The target is 8-oxo-dGTP diphosphatase from Actinomycetes, an enzyme that breaks down an oxidized DNA building block. The site spans strands, neighboring loops and a short helical stretch, mixing exposed hydrophobic side chains with acidic ones.

Target sequence: MTISADDSGPVRIVPAVLRDGDRVLLCHRSAGRRWYPDVWDLPGGHVEEGEDPKESLVRELREELGITASEPSSPPMHEIRTATFDMQIWLVDRWTGTPVNAAPDEHDAVAWFETSDLDSLRLAHESYLSMLTAVLVT

The starting design is a 90-residue minibinder that faces the site with a four-stranded sheet: GPLSLDVDEEKLKEELKELGAKLMIVANEELLQYLIILKRKNYTEEALKKMEEVAKEIEEEAKKEGLEVKVKILNFERYIYATVQIRKKQ

Folding the sequences together gives this model.
Amino acid sequence: MTISADDSGPVRIVPAVLRDGDRVLLCHRSAGRRWYPDVWDLPGGHVEEGEDPKESLVRELREELGITASEPSSPPMHEIRTATFDMQIWLVDRWTGTPVNAAPDEHDAVAWFETSDLDSLRLAHESYLSMLTAVLVT
Amino acid sequence: GPLSLDVDEEKLKEELKELGAKLMIVANEELLQYLIILKRKNYTEEALKKMEEVAKEIEEEAKKEGLEVKVKILNFERYIYATVQIRKKQ
Repeated sequence: MTISADDSGPVRIVPAVLRDGDRVLLCHRSAGRRWYPDVWDLPGGHVEEGEDPKESLVRELREELGITASEPSSPPMHEIRTATFDMQIWLVDRWTGTPVNAAPDEHDAVAWFETSDLDSLRLAHESYLSMLTAVLVT
Repeated sequence: GPLSLDVDEEKLKEELKELGAKLMIVANEELLQYLIILKRKNYTEEALKKMEEVAKEIEEEAKKEGLEVKVKILNFERYIYATVQIRKKQ
């Protein structure tokens, strides 16, 4: 009997919606990325072994954007679950520092988008357009 | 303060906007990024040429100041994208 090689289950991912007024921050994934190359995605990443999801969120935002975010006080605003990953998407309204592309090997741009910008973009997931539009009217 | 170049950013933004493109800039002390997006519904040869000229002007100014620079121009179904990423040399 072959021993199952998949003891870990789906990879847990914690993307962040950084909201500043009527804008959200997106990161353009570089062409060299194994997953979802050349699309606009939310910043964030994997939950590491032993990390609480909110700790992972804060660490990833520092690594990718050079900011220090406050831990979210609300539950995740959205979830995307597939056979290979479980994404819990968090709303982040407060941070210190100015977001920049601090991980240029992973992203080739970061930028702030208003709702009217979103419908022309190649987005990493099909649900992002409706989800991000909804968060900007709230 | 934030890393910057000797370019007239507001003039570049306005010139691009007149041709239907949007210039976005983010910077801190170490990193500076220019991004130009031209939606295909706004496409003209003049707009594309201007995007390429602006990206090249920024690249040349960054190199003149001894900064590291990466330029990327991509064509997507609904937009054309140009980015210039600039950082201090190690």

All structures and outcomes here are predictions from a structural model, plausible but untested by experiment. Each variant makes its replacements in the best binder design so far and is compared with it.

The first variant changes leucine 31 to glycine, where the leucine, on the binder's second strand, rests against target Val100. Predicted affinity falls sharply, and no reliable binding arrangement emerges. Glycine probably both gives up hydrophobic contact and loosens the strand.

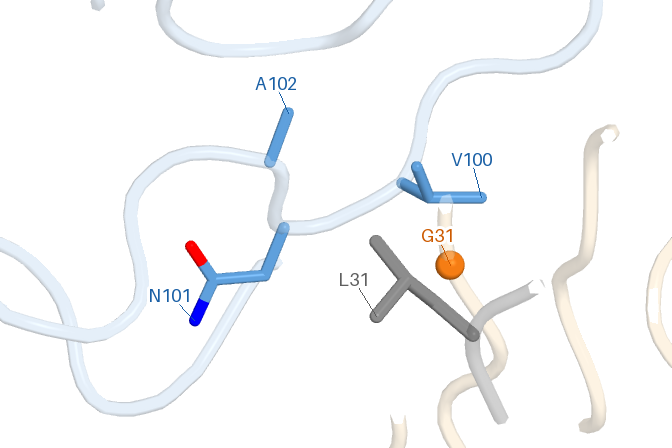
Leucine 31 to glycine, with the old side chain gray, the new residue orange, and target Val100, Asn101 and Ala102 blue. Each close-up shows one of several predicted models, with close polar atoms joined by dashes; the text goes by what most predictions agree on, which may be fewer bonds.

Leucine 31 to isoleucine comes with alanine 27 to glycine, at a position that only grazes target Thr98 and Val100. The pair is predicted to be helpful and is carried forward. Ile31 keeps the Val100 contact, while Gly27 stays peripheral. Isoleucine's preference for strands may contribute, though neither replacement is tested alone.

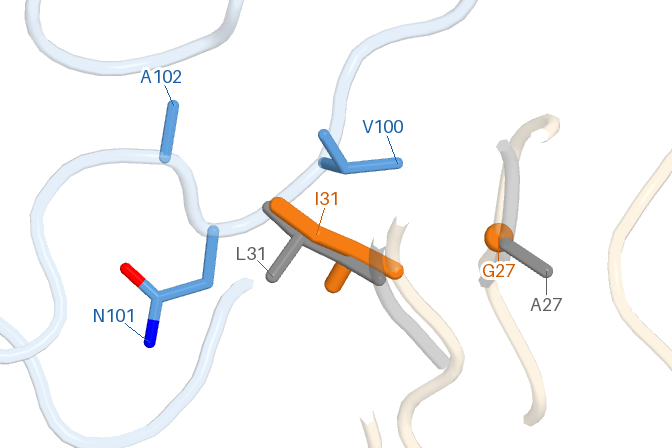
Leucine 31 to isoleucine and alanine 27 to glycine, near target Val100, Asn101 and Ala102.

Methionine 24 to isoleucine and lysine 39 to histidine alter residues lying against target Phe113 and Ser120, respectively. The variant comes out far behind in the prediction and cannot be placed reliably. The shorter side chains may fail to reach their partners.

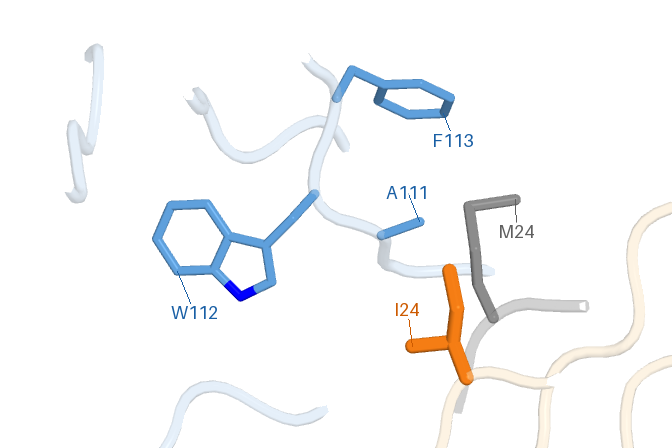
Methionine 24 to isoleucine, near target Ala111, Trp112 and Phe113.

Next come phenylalanine 76 to glycine and glutamine 85 to asparagine. The ring contacts target His28 and Asp38, while the glutamine hydrogen-bonds to target Asn101 and the Asp108 backbone. Predicted affinity falls. Both new residues only skim the target, suggesting that they are too small to bridge the gap.

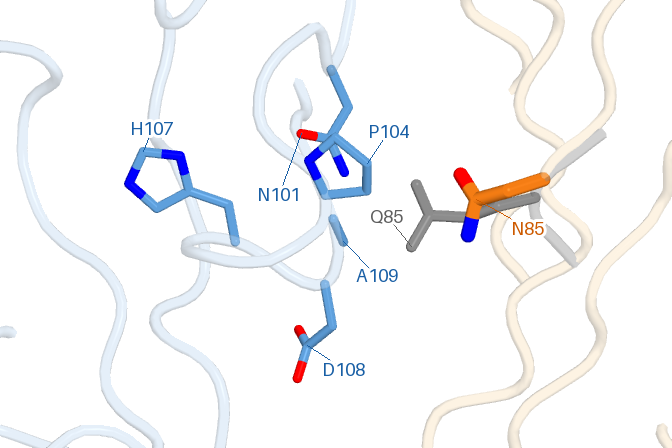
Glutamine 85 to asparagine, near target Asn101 and Asp108.

Arginine 87 to proline affects a fourth-strand residue that brushes target Asn101 and Pro104. It is predicted to be harmless, but brings no clear gain and is not kept. Pro87 makes no lasting contact, so this position probably contributes little.

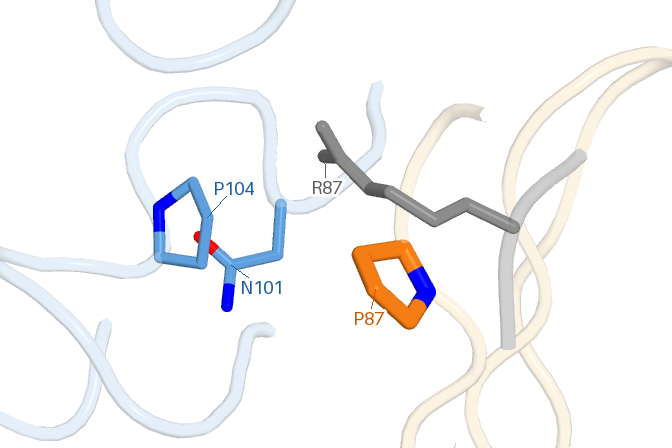
Arginine 87 to proline, near target Asn101 and Pro104.

On the same strand, tyrosine 81 to phenylalanine changes a residue that leans on target His28 and hydrogen-bonds to it and to Asp108. Predicted affinity rises, making this the best design so far. Phe81 nestles against target His28 and Trp40. Without its hydroxyl, the ring may fit this aromatic patch well enough to outweigh the lost hydrogen bonds.

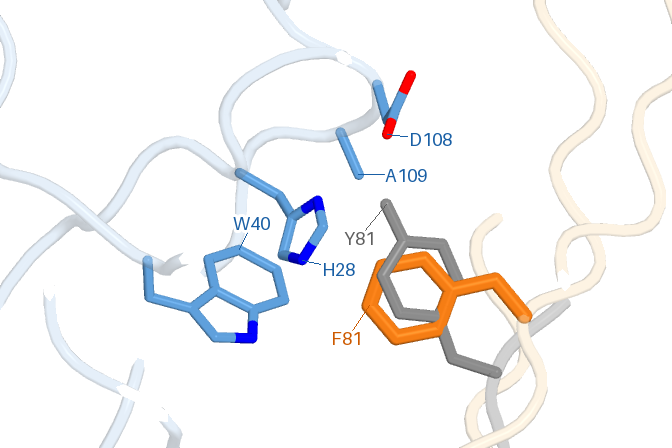
Tyrosine 81 to phenylalanine, near target His28, Trp40 and Asp108.

Phenylalanine 76 to arginine is paired with arginine 78 to tyrosine. The former sits against target His28 and Asp38, and the latter, in a loop, hydrogen-bonds to the backbone of target Leu121. The pair is predicted to be harmful. Arg76 forms a salt bridge with target Asp38 and Tyr78 meets target Arg122, but these apparently cannot offset the losses, which include the backbone bond and binder Phe81's contact with target Trp40.

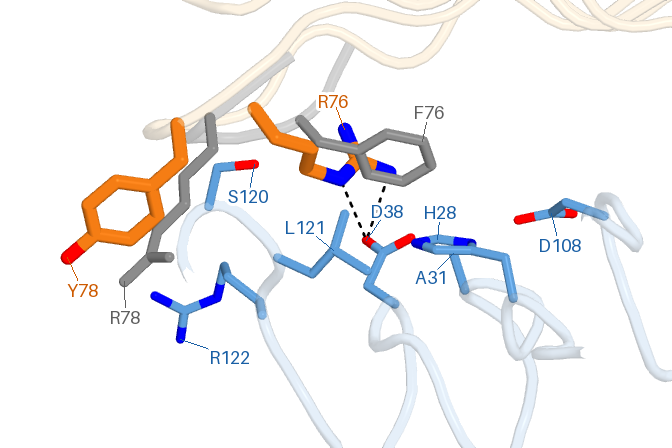
Phenylalanine 76 to arginine and arginine 78 to tyrosine, near target His28, Asp38, Leu121 and Arg122.

Leucine 74 to histidine changes a third-strand residue touching target Asp108. It comes out behind in the prediction. His74 adds a hydrogen bond to that aspartate, while binder Tyr79 loses one to the backbone of target Arg122. Stripping water from the polar ring may cost more than its new bond returns.

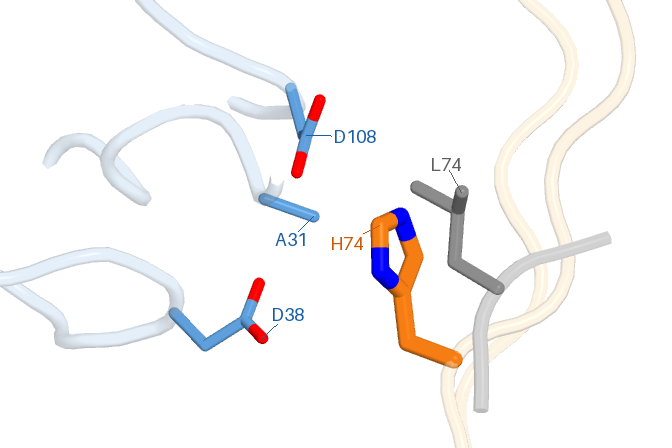
Leucine 74 to histidine, near target Ala31, Asp38 and Asp108.

Glutamine 33 to methionine accompanies phenylalanine 81 to proline. The glutamine touches target Ala109 and hydrogen-bonds to the Val110 backbone, while the ring covers target His28 and Trp40. Predicted affinity falls steeply, with no dependable model of the complex. Methionine lacks glutamine's amide, and proline removes the aromatic ring and likely distorts the strand.

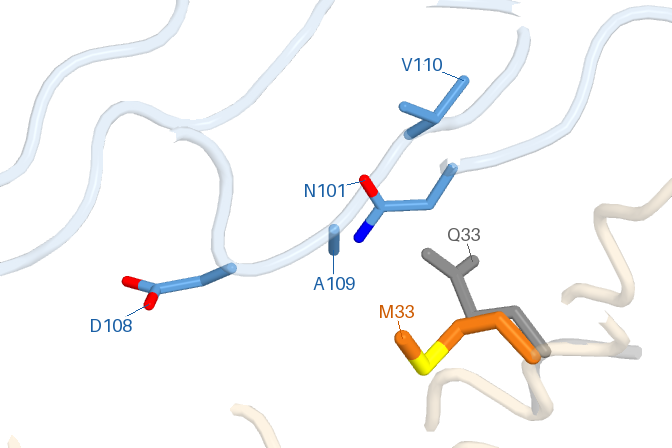
Glutamine 33 to methionine, overlaid on the earlier design's pose near target Ala109 and Val110.

Isoleucine 31 to valine and phenylalanine 81 to asparagine involve two target patches, Val100 with Ala102 and His28 with Trp40. Together they are predicted to be very harmful. Both smaller residues barely reach the target, so lost hydrophobic packing is the likely cause.

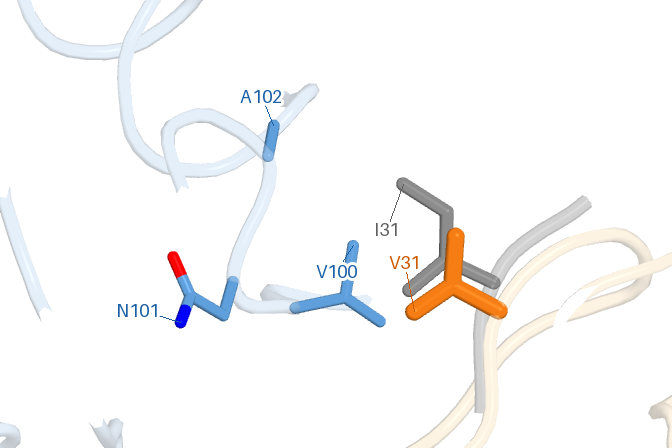
Isoleucine 31 to valine, near target Val100, Asn101 and Ala102.

Asparagine 28 to aspartate changes a loop residue against target Val100, and lysine 49 to glutamate a helix residue with no stable target contact. The variant falls far behind in the prediction. The contacts are essentially unchanged and do not explain this, although added negative charge may be unwelcome near an acidic target.

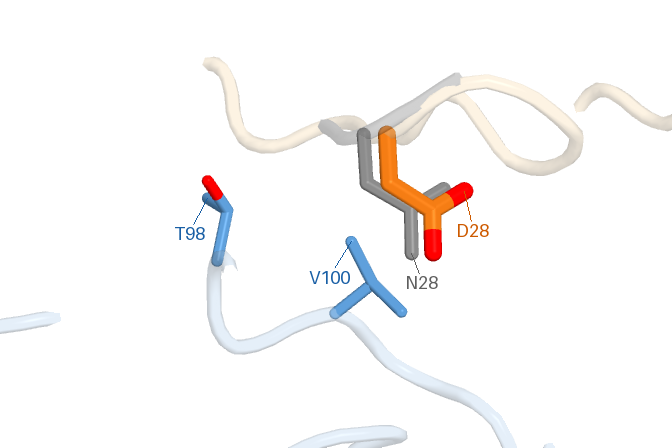
Asparagine 28 to aspartate, near target Thr98 and Val100.

Valine 26 to leucine is combined with tyrosine 79 to isoleucine. The valine only grazes the target around Val110, whereas the tyrosine touches target Leu121 and hydrogen-bonds to Trp40 and the Arg122 backbone. The variant comes out ahead in the prediction, and both replacements are kept. Leu26 now presses on target Val110, Ile79 makes only faint contact, and binder Lys39 takes over from Lys22 in a salt bridge with target Asp117. Leucine's longer reach may help, but the credit cannot be divided.

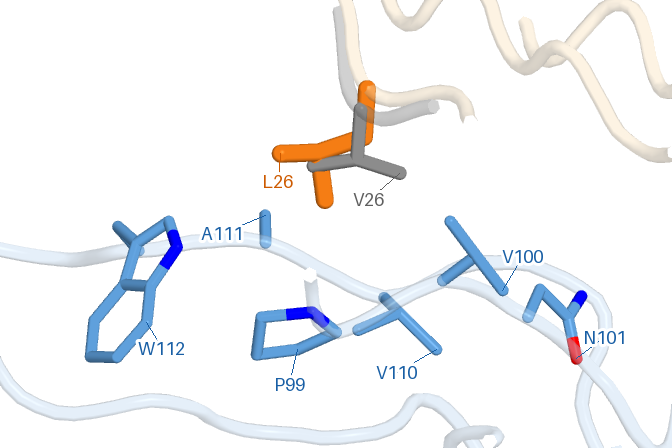
Valine 26 to leucine, near target Pro99, Val100, Val110 and Trp112.

Lysine 72 to alanine changes a residue that lies along target Asp108 and forms a salt bridge with it. Predicted affinity falls. Ala72 has no steady contact, suggesting that length, positive charge or both matter here.

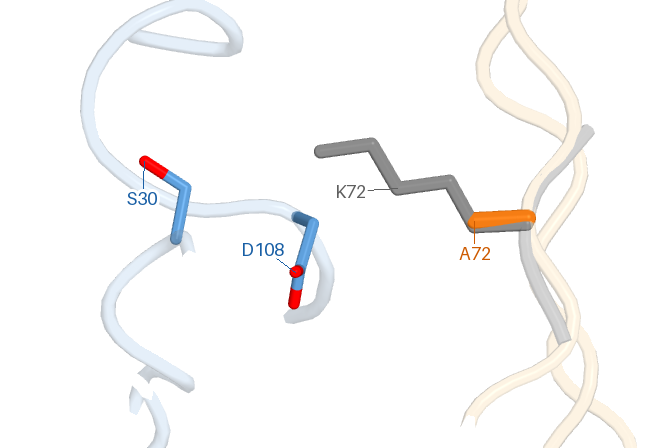
Lysine 72 to alanine, near target Ser30 and Asp108.

Lysine 72 to arginine revisits that contact, alongside phenylalanine 76 to arginine, where the ring now touches target His28, Asp38 and Arg122. Predicted affinity holds about level, and neither is adopted. Arg72 touches target Asp108 without a salt bridge, while Arg76 gains one with target Asp38, so gains and losses may cancel.

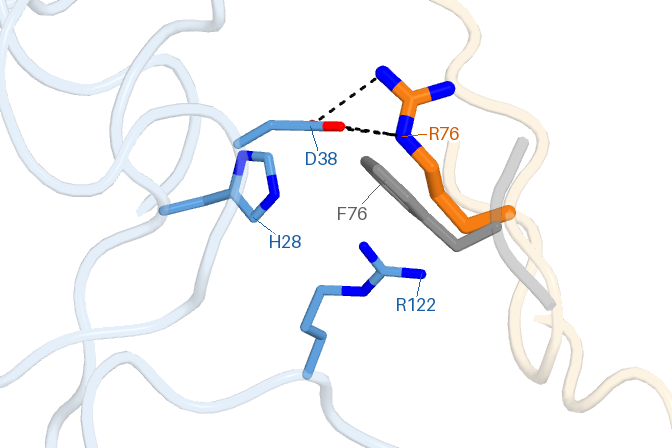
Phenylalanine 76 to arginine, near target His28, Asp38 and Arg122.

Methionine 24 to tryptophan joins glutamine 33 to serine. The methionine now only brushes target Ala111, Trp112 and Phe113, and the glutamine still bonds to the backbone of target Val110. The combination is predicted to be severely harmful and yields no trustworthy placement. Tryptophan may crowd the interface, and serine is probably too short to make the bond.

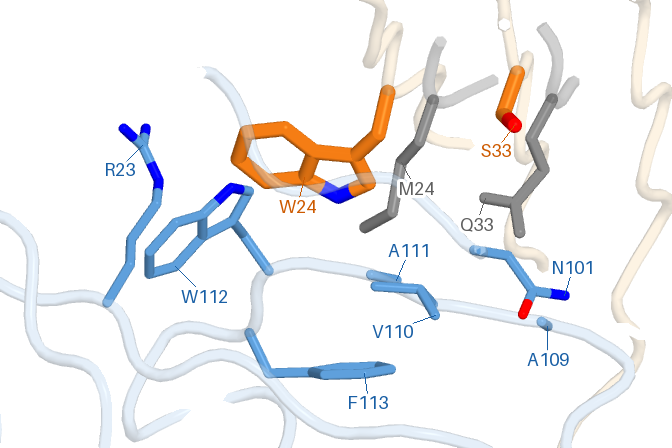
Methionine 24 to tryptophan and glutamine 33 to serine, near target Val110, Ala111 and Phe113.

Leucine 26 to serine and phenylalanine 76 to proline alter the residues covering target Val110 and the His28, Asp38 and Arg122 cluster. Predicted affinity drops a long way. Neither new residue keeps a stable contact, and proline may also disrupt the third strand.

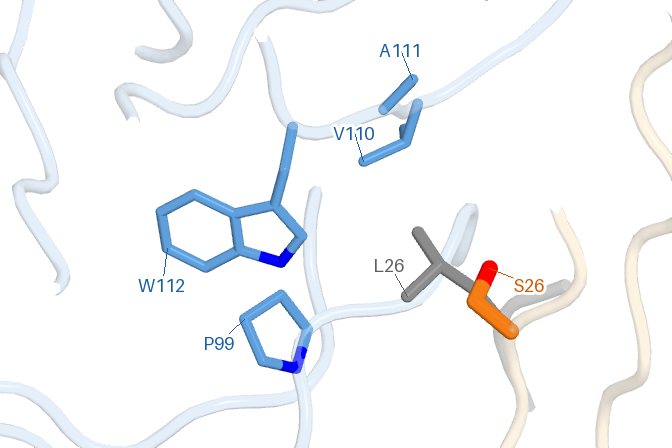
Leucine 26 to serine, near target Pro99, Val110 and Trp112.

Phenylalanine 76 to aspartate and phenylalanine 81 to asparagine change both rings that meet target His28. This variant comes out far behind in the prediction. Asp76 retains only target Arg122, and Asn81 scarcely reaches target Trp40. Small polar groups seem poor substitutes on this aromatic patch.

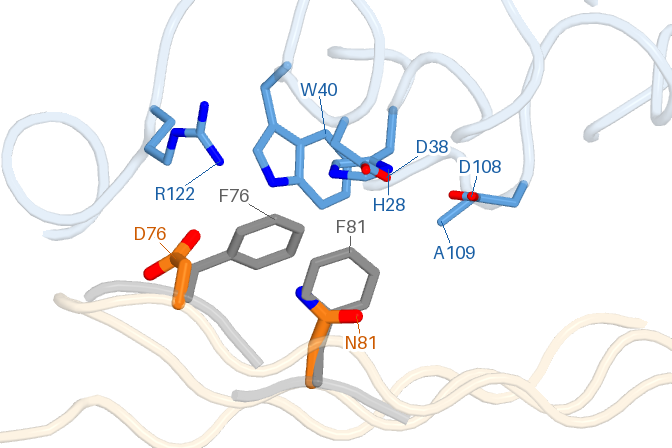
Phenylalanine 76 to aspartate and phenylalanine 81 to asparagine, near target His28, Asp38, Trp40 and Arg122.

The best design overall carries valine 26 to leucine, alanine 27 to glycine, leucine 31 to isoleucine, tyrosine 79 to isoleucine and tyrosine 81 to phenylalanine. It comes out far ahead of the start in the prediction, with a confidently modelled interface.

Final sequence: GPLSLDVDEEKLKEELKELGAKLMILGNEEILQYLIILKRKNYTEEALKKMEEVAKEIEEEAKKEGLEVKVKILNFERIIFATVQIRKKQ

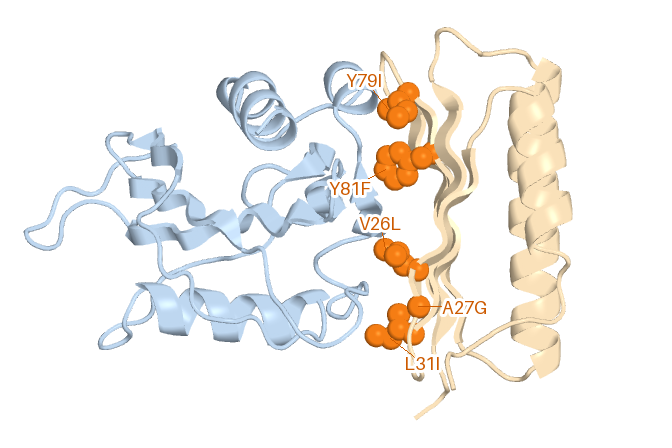
The final complex, with the target pale blue, the binder pale orange and side chains that differ from the start as orange spheres.

Against this target, the predictions favor an intact sheet covering two patches. One takes sizeable aliphatic side chains, with binder Leu26 on target Val110 and binder Ile31 on target Val100. The other takes aromatic rings, with binder Phe76 and Phe81 around target His28 and Trp40. Phenylalanine is preferred to tyrosine at 81, while arginine at 76 is tolerated in only one of its two pairings.

Around these patches, the predictions favor long polar side chains: binder Gln33 and Gln85 reaching the target backbone, and binder Lys72 and Lys39 facing target Asp108 and Asp117. They also favor keeping Leu74 over a hydrogen-bonding histidine. They argue against shrinking the main contact residues, adding negative charge, or placing glycine or proline at strand positions that carry the interface, though much of that evidence comes from paired replacements. Peripheral positions such as 27 and 87 appear more forgiving.